Swapping side chains on a minibinder for a histidine kinase

The target is a histidine kinase from Bacteroidota, possibly a single domain of it: MDEDSLKYASINEGIDSAMIIISNQLGNIKVVKNYSTLPLIECYPGKLNQVFLNILSNAIFAIDKSFDKRPGGQITITTCLHQANYVEIIIEDNGIGMDEDTRNKIFNPFFTTKEVGEGTGLGMSISHTIIMKHNGIIQIKSSPGDGARFIINLPLRQDTPT

Starting binder: ESLLSAFKKLQNAIARRFIKALKNGDEEEMEKLIKAMKKLKKAFNETYPKGTKDLIIKFLRDEIESIEDALEYYFNRFKSQQ

The two are predicted to dock like this:
Amino acid sequence: MDEDSLKYASINEGIDSAMIIISNQLGNIKVVKNYSTLPLIECYPGKLNQVFLNILSNAIFAIDKSFDKRPGGQITITTCLHQANYVEIIIEDNGIGMDEDTRNKIFNPFFTTKEVGEGTGLGMSISHTIIMKHNGIIQIKSSPGDGARFIINLPLRQDTPT
Amino acid sequence: ESLLSAFKKLQNAIARRFIKALKNGDEEEMEKLIKAMKKLKKAFNETYPKGTKDLIIKFLRDEIESIEDALEYYFNRFKSQQ
Repeated sequence: MDEDSLKYASINEGIDSAMIIISNQLGNIKVVKNYSTLPLIECYPGKLNQVFLNILSNAIFAIDKSFDKRPGGQITITTCLHQANYVEIIIEDNGIGMDEDTRNKIFNPFFTTKEVGEGTGLGMSISHTIIMKHNGIIQIKSSPGDGARFIINLPLRQDTPT
Repeated sequence: ESLLSAFKKLQNAIARRFIKALKNGDEEEMEKLIKAMKKLKKAFNETYPKGTKDLIIKFLRDEIESIEDALEYYFNRFKSQQ
């Protein structure tokens, strides 16, 4: 019952919860947080927090591929209100980046590369489904060597009857 | 090593086998793996009752649920395309 009901939750707190989970994996990675003050968002908080965890895990993987645990890796997290009725969440890394083929396939459950760790292979597919369930959009800006920037836009409310 | 780690490893193995079964069109294997995922979810919830505030348990419970939902989604898509 509670797992299927929408709740009002803090996006910033959800991101911080995901950061706690991956904190042991950060090593020398610098984390920069640019949080705006946000209203509580109508959502399934556990589901959104899973999205944040999946993106942050990808960022760590991409940074480790580029820096091999040396200093210089950075994750930047930005949250803000966007166009009045949306929150925008940007999670950016300075890791190895993605070519166009990889970027076009990352939400495909069949996507697997030697560069993907021993995860399920479903993390980004699940993340895309969760964002769609929230009537949001998830986009990626990336080029090889230029890191990756995941851009999520979510409406504040889910009270549309569909 | 830990019980939580064992749950996560088994979940990941089920998901990886399911993706292979989906690529191969192996409907029987897909059904078997969905049932295995449901059993894993049940065992997890019996081991760690809902309402805990442990952050790792909360995230893994939500991950298990998301994986189960994804397996059912792709299985249903596979069947609708036959």

All structures here are computed, and each effect on binding is a prediction from the modelled interface, not a measurement.

Q: The starting binder is the first baseline. Its Phe59 packs against target Ser17, Ala18, Ile21, Asn49 and Leu53, and its Glu65 grazes target Lys47. With tyrosine in place of Phe59 and aspartate in place of Glu65, does it attach better?

A: No, it is predicted to attach far less well. Tyr59 keeps only target Ile21, and Asp65 sits near the like-charged target Asp4. A poorly accommodated hydroxyl and charge repulsion could both contribute.

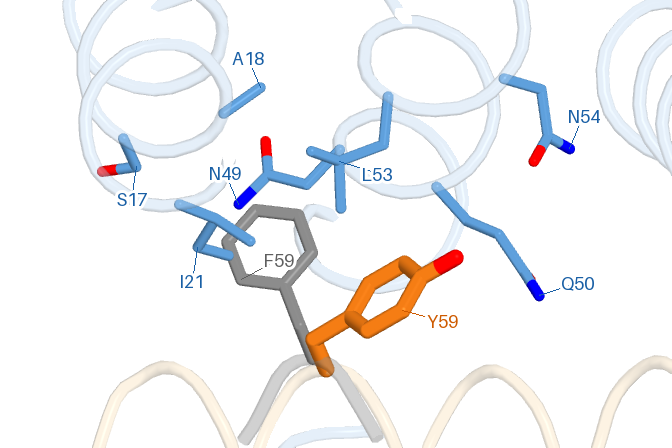
Tyrosine in place of Phe59 near target Ile21 and Leu53, with the old side chain gray, the new one orange and target residues blue. Dashes in these pictures mark polar contacts in a single prediction; the discussion ignores those that don't recur across predictions.

Q: Binder Tyr74 rests on target Pro109 and hydrogen-bonds to Ser125. True or false: asparagine in place of both Tyr74 and Glu65 changes binding very little.

A: False; predicted binding deteriorates sharply. Asn74 only brushes target Pro109, and Asn65 brushes Glu3. The shorter Asn74 probably cannot replace the ring's packing.

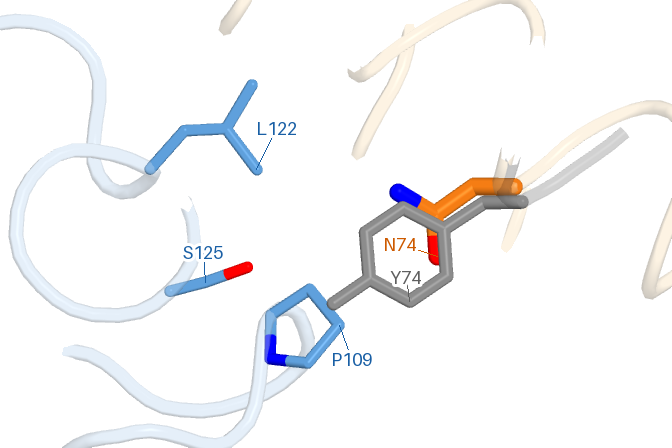
Asparagine in place of Tyr74, with target Pro109 and Ser125.

Q: Binder Ala15 touches target Thr120, and Lys23 lies against target Phe110. Would leucine in place of Ala15 and tryptophan in place of Lys23 disrupt binding?

A: Yes, modelled binding suffers. Leu15 reaches target Leu122 and Ile126 while Trp23 keeps Phe110, but binder Ser66 loses its hydrogen bond to target Lys47. The added bulk may shift the binder.

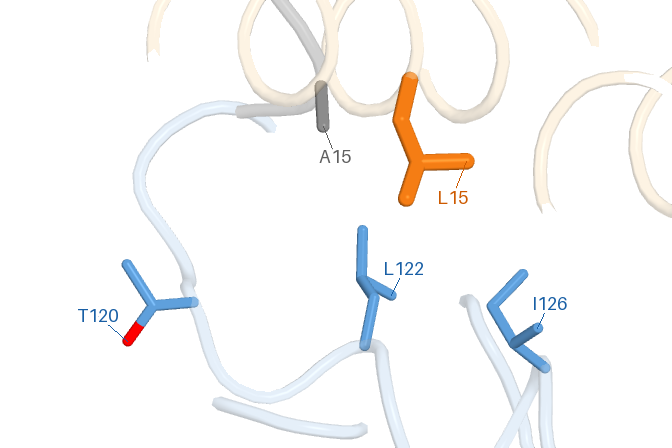
Leucine in place of Ala15, with target Thr120, Leu122 and Ile126.

Q: Binder Ser5 has no steady contact, and Asp62 packs against target Gly46. With alanine in place of Ser5 and asparagine in place of Asp62, which way does binding move?

A: Neither way, by prediction, so the baseline stays. Ala5 remains uninvolved and Asn62 keeps target Gly46, suggesting that this contact needs no charge.

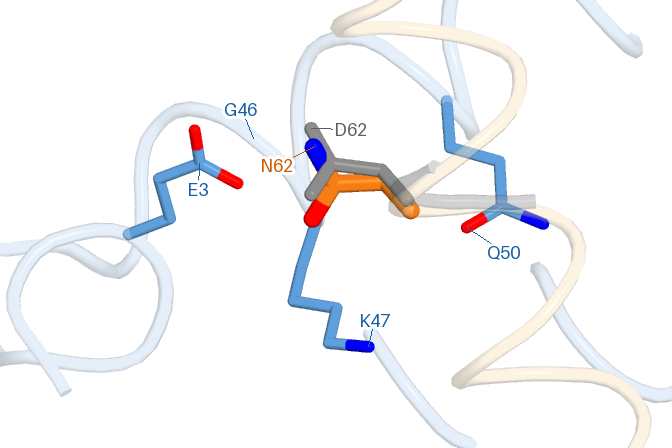
Asparagine in place of Asp62, with target Gly46 and Lys47.

Q: Binder Ile56 touches target Ile21, and Ala70 touches target Ile126. What do histidine in place of Ile56 and glutamine in place of Ala70 do to the complex?

A: They are predicted to strengthen it, and both enter the baseline. His56 keeps target Ile21. Gln70 keeps Ile126 and adds hydrogen bonds to target Ser125 and Thr129. Its long, neutral amide plausibly explains the gain, though neither swap is tested alone.

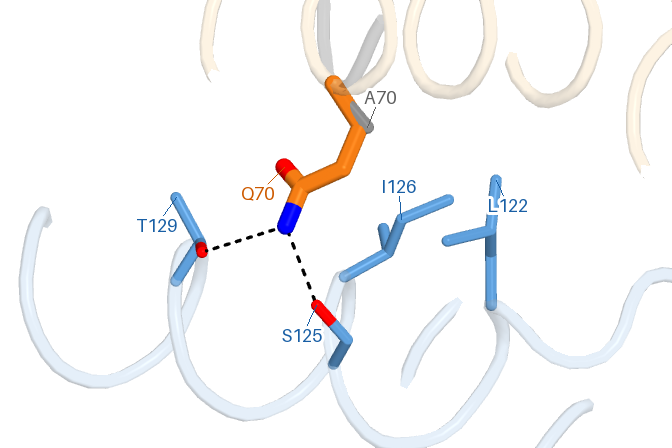
Glutamine in place of Ala70, with target Ser125, Ile126 and Thr129.

Q: Binder Glu46 has no steady contact, and Lys50, in a loop, grazes target Met1. Does lysine in place of Glu46, with glycine in place of Lys50, improve attachment?

A: No, predicted attachment is about as before, and the baseline stands. Neither new residue holds a contact, so both positions seem peripheral.

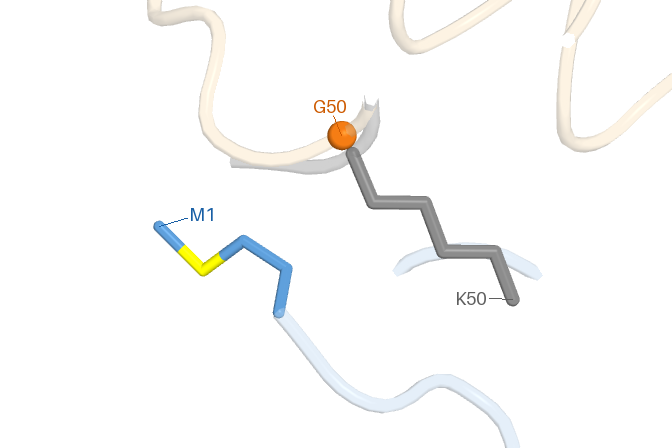
Glycine in place of Lys50, with target Met1.

Q: Binder Gln70 and Tyr74 both hydrogen-bond to target Ser125. True or false: aspartate in place of Gln70 and serine in place of Tyr74 barely alter binding.

A: False; computed binding drops steeply. Asp70 keeps target Ile126 but neither hydrogen bond, and Ser74 loses steady contact. Both are probably too short.

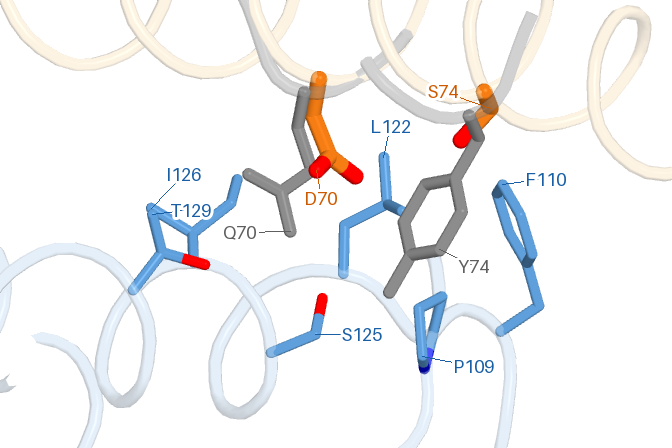
Aspartate in place of Gln70 and serine in place of Tyr74, with target Pro109, Ser125 and Thr129.

Q: Binder Ile19 packs against target Gly121 and Leu122, while Gln70 bonds to target Ser125 and Thr129. Would threonine in place of Ile19 and leucine in place of Gln70 disrupt binding?

A: Yes, binding is predicted to weaken. Thr19 touches target Phe110 instead, and Leu70 lies against Leu122 and Ile126. Leucine cannot make the amide's hydrogen bonds, which may be part of the cost.

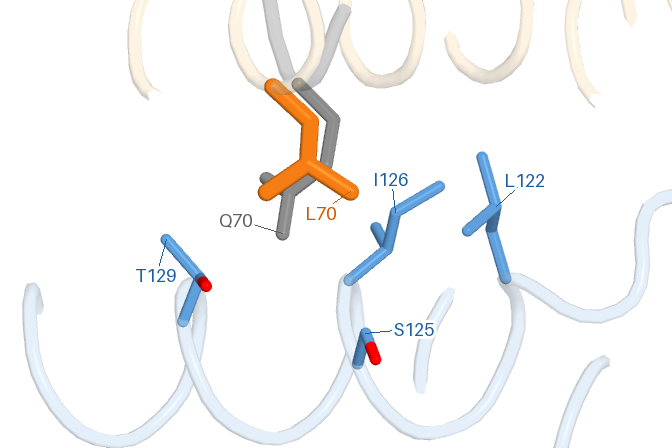
Leucine in place of Gln70, with target Leu122, Ser125, Ile126 and Thr129.

Q: Binder Phe59 covers the target patch around Ile21 and Leu53, and Tyr74 covers target Pro109. Which way does binding go with histidine in place of Phe59 and serine in place of Tyr74?

A: Far downward, in the model. His59 retains only target Ile21, and Ser74 has no steady partner. Histidine repeats tyrosine's loss of contacts at 59, hinting that the patch prefers a wholly nonpolar ring.

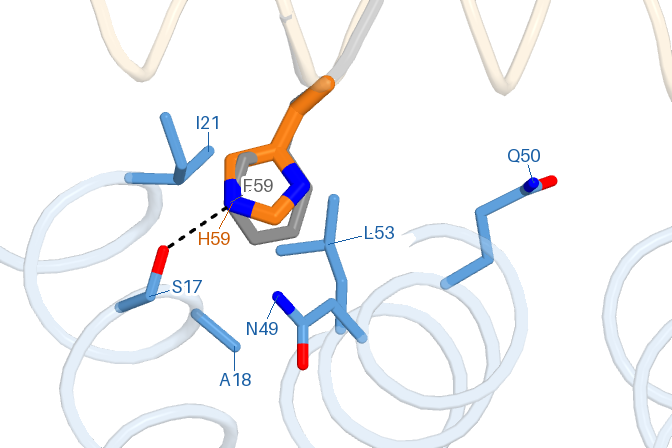
Histidine in place of Phe59, with target Ser17, Ile21 and Leu53.

Q: In this baseline, binder Glu65 is near the like-charged target Asp4, and Gln70 bonds to target Ser125 and Thr129. What do serine in place of Glu65 and leucine in place of Gln70 do to the complex?

A: They weaken the modelled complex. Ser65 skims target Asp4 and Lys47, and Leu70 again trades hydrogen bonds for nonpolar packing. Any relief of repulsion apparently fails to compensate.

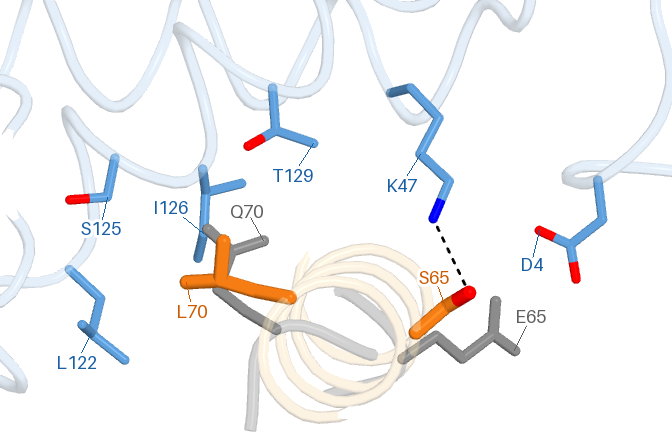
Serine in place of Glu65 and leucine in place of Gln70, with target Asp4, Ser125 and Thr129.

Q: Binder Lys23 packs against target Phe110 and bonds to its backbone, while Leu55 meets target Ser17, Ile20 and Ile21. With methionine in place of Lys23 and histidine in place of Leu55, is attachment better?

A: No, it is predicted to be much poorer. Met23 keeps the packing without the bond, and His55 holds only target Ile20. A polar ring likely suits these isoleucines badly.

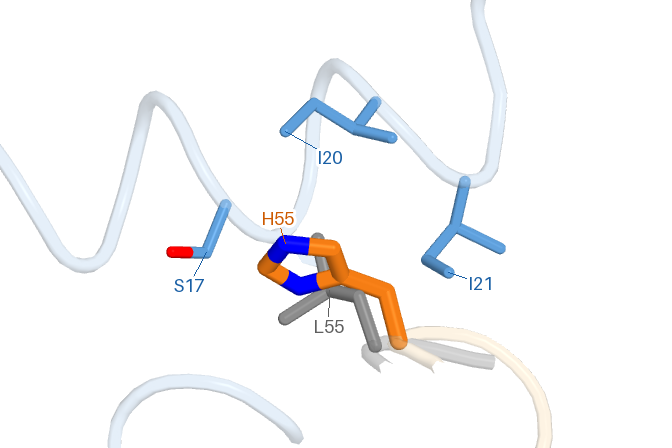
Histidine in place of Leu55, with target Ser17, Ile20 and Ile21.

Q: Binder Ile19 sits against target Gly121 and Leu122, and Lys23 against Phe110. True or false: phenylalanine in place of Ile19 and tyrosine in place of Lys23 leave binding nearly unchanged.

A: False; predicted binding declines. Phe19 trades target Gly121 for Pro109 and Phe110, while Tyr23 hardly reaches Phe110 and loses the backbone bond. The rings may fit this loop awkwardly.

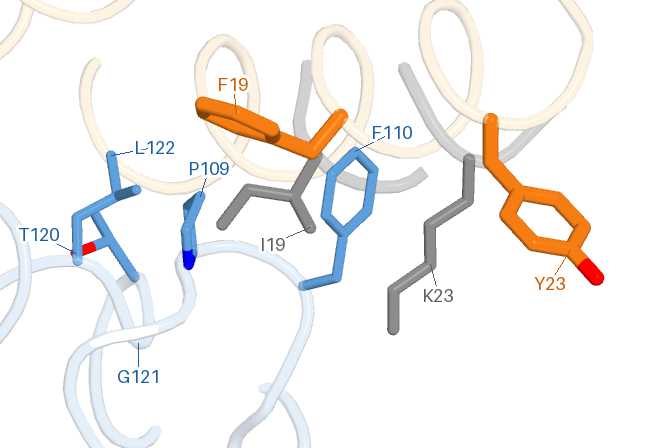
Phenylalanine in place of Ile19 and tyrosine in place of Lys23, with target Pro109, Phe110 and Leu122.

Q: Binder Ala15 touches target Thr120. Binder Asp62 now lies against target Gly46, near Glu3, with a backbone hydrogen bond to Gln50. Would leucine in place of Ala15 and tyrosine in place of Asp62 disrupt binding?

A: Yes, severely, by prediction. The model cannot place the binder with confidence, so contacts offer no explanation. Crowding at two small positions is one guess.

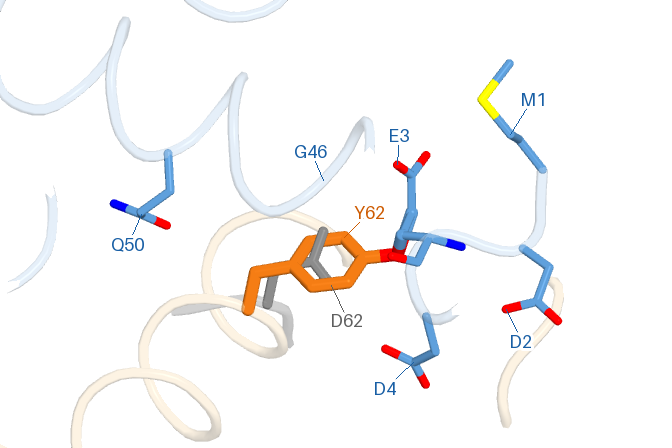
Tyrosine in place of Asp62, with target Glu3, Gly46 and Gln50.

Q: Binder Lys23 bonds to the backbone of target Phe110, and Leu55 covers target Ser17, Ile20 and Ile21. Which way does binding move with asparagine in place of Lys23 and glutamine in place of Leu55?

A: Steeply downward, as computed. Asn23 touches target Phe110 without the bond, and Gln55 merely skims Ser17 and Ile21. Position 55 again seems to need a nonpolar side chain, though both its variants also change 23.

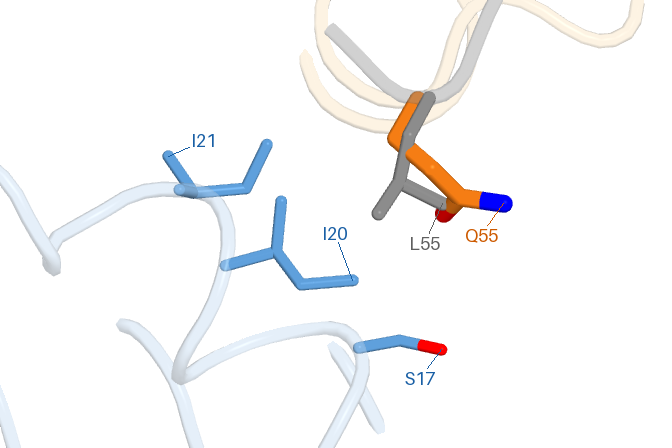
Glutamine in place of Leu55, with target Ser17, Ile20 and Ile21.

Q: Binder Arg61 has no steady contact, and Tyr74 engages target Pro109 and Ser125. What do asparagine in place of Arg61 and glutamate in place of Tyr74 do to the complex?

A: They are expected to weaken it. Asn61 stays uninvolved, and Glu74 keeps target Pro109 but loses Ser125. Its length may preserve some packing that asparagine and serine miss.

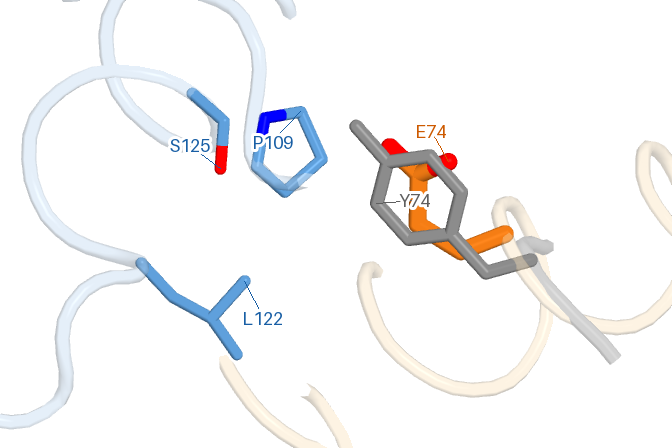
Glutamate in place of Tyr74, with target Pro109 and Ser125.

Q: Binder Asp62 touches target Gly46 near the like-charged Glu3, and Ile67 grazes target Thr120, Leu122 and Ile126. With threonine in place of Asp62 and valine in place of Ile67, is attachment better?

A: Yes, it is predicted to improve, and both swaps join the baseline. Thr62 packs against target Gly46 and Lys47, while Val67 keeps the same light contacts. The earlier Asn62 variant also lacks the charge yet gains nothing, so threonine's shape or the smaller valine may matter.

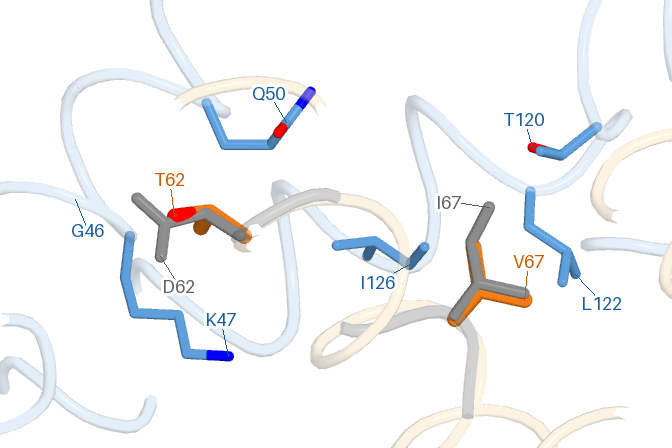
Threonine in place of Asp62 and valine in place of Ile67, with target Gly46, Lys47 and Ile126.

Q: Binder Ser66 hydrogen-bonds to target Lys47 and touches Ile126, while Ser80 has no steady contact. True or false: leucine in place of Ser66 and alanine in place of Ser80 change binding very little.

A: True, in the prediction, so the baseline holds. Leu66 packs against target Lys47, Gln50, Ile126 and Ile130, perhaps offsetting the lost bond. Ala80 remains uninvolved.

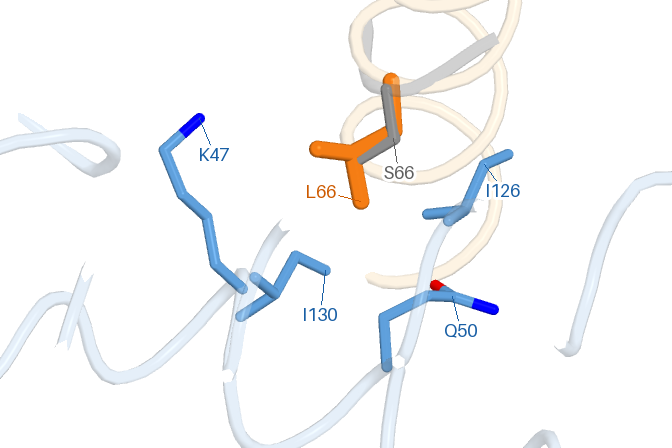
Leucine in place of Ser66, with target Lys47, Gln50, Ile126 and Ile130.

The best design carries His56, Thr62, Val67 and Gln70, and is predicted to bind far better than the start, with a confidently modelled interface: ESLLSAFKKLQNAIARRFIKALKNGDEEEMEKLIKAMKKLKKAFNETYPKGTKDLHIKFLRTEIESVEDQLEYYFNRFKSQQ

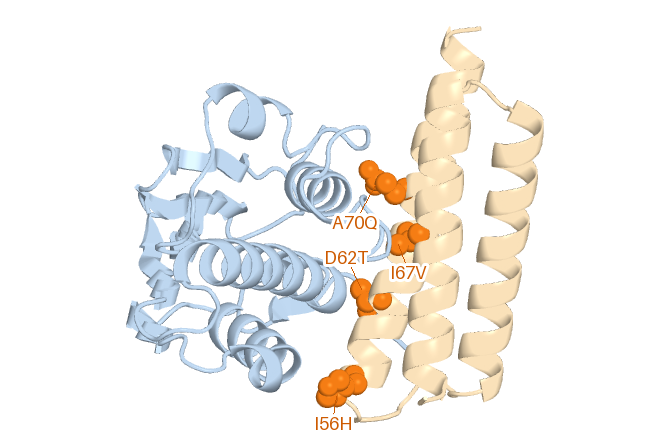
The final complex, target pale blue and binder pale orange, with side chains that differ from the start as orange spheres.

Since every step pairs two swaps, single-position preferences are inferences. On the binder's third helix, the predictions favor nonpolar Leu55 and Phe59 against the target patch around Ile20, Ile21 and Leu53. They favor compact threonine at 62 beside target Gly46 and Lys47, a long amide at 70 for target Ser125 and Thr129, and tyrosine at 74 over target Pro109. Position 66 tolerates serine or leucine.

On the first helix, they favor small Ala15 by target Thr120, aliphatic Ile19 against target Gly121 and Leu122, and Lys23 along target Phe110. They disfavor polar replacements at 55 and 59, added bulk at 15 and 62, aromatic rings at 19 and 23, loss of hydrogen bonding at 70, and short side chains at 74.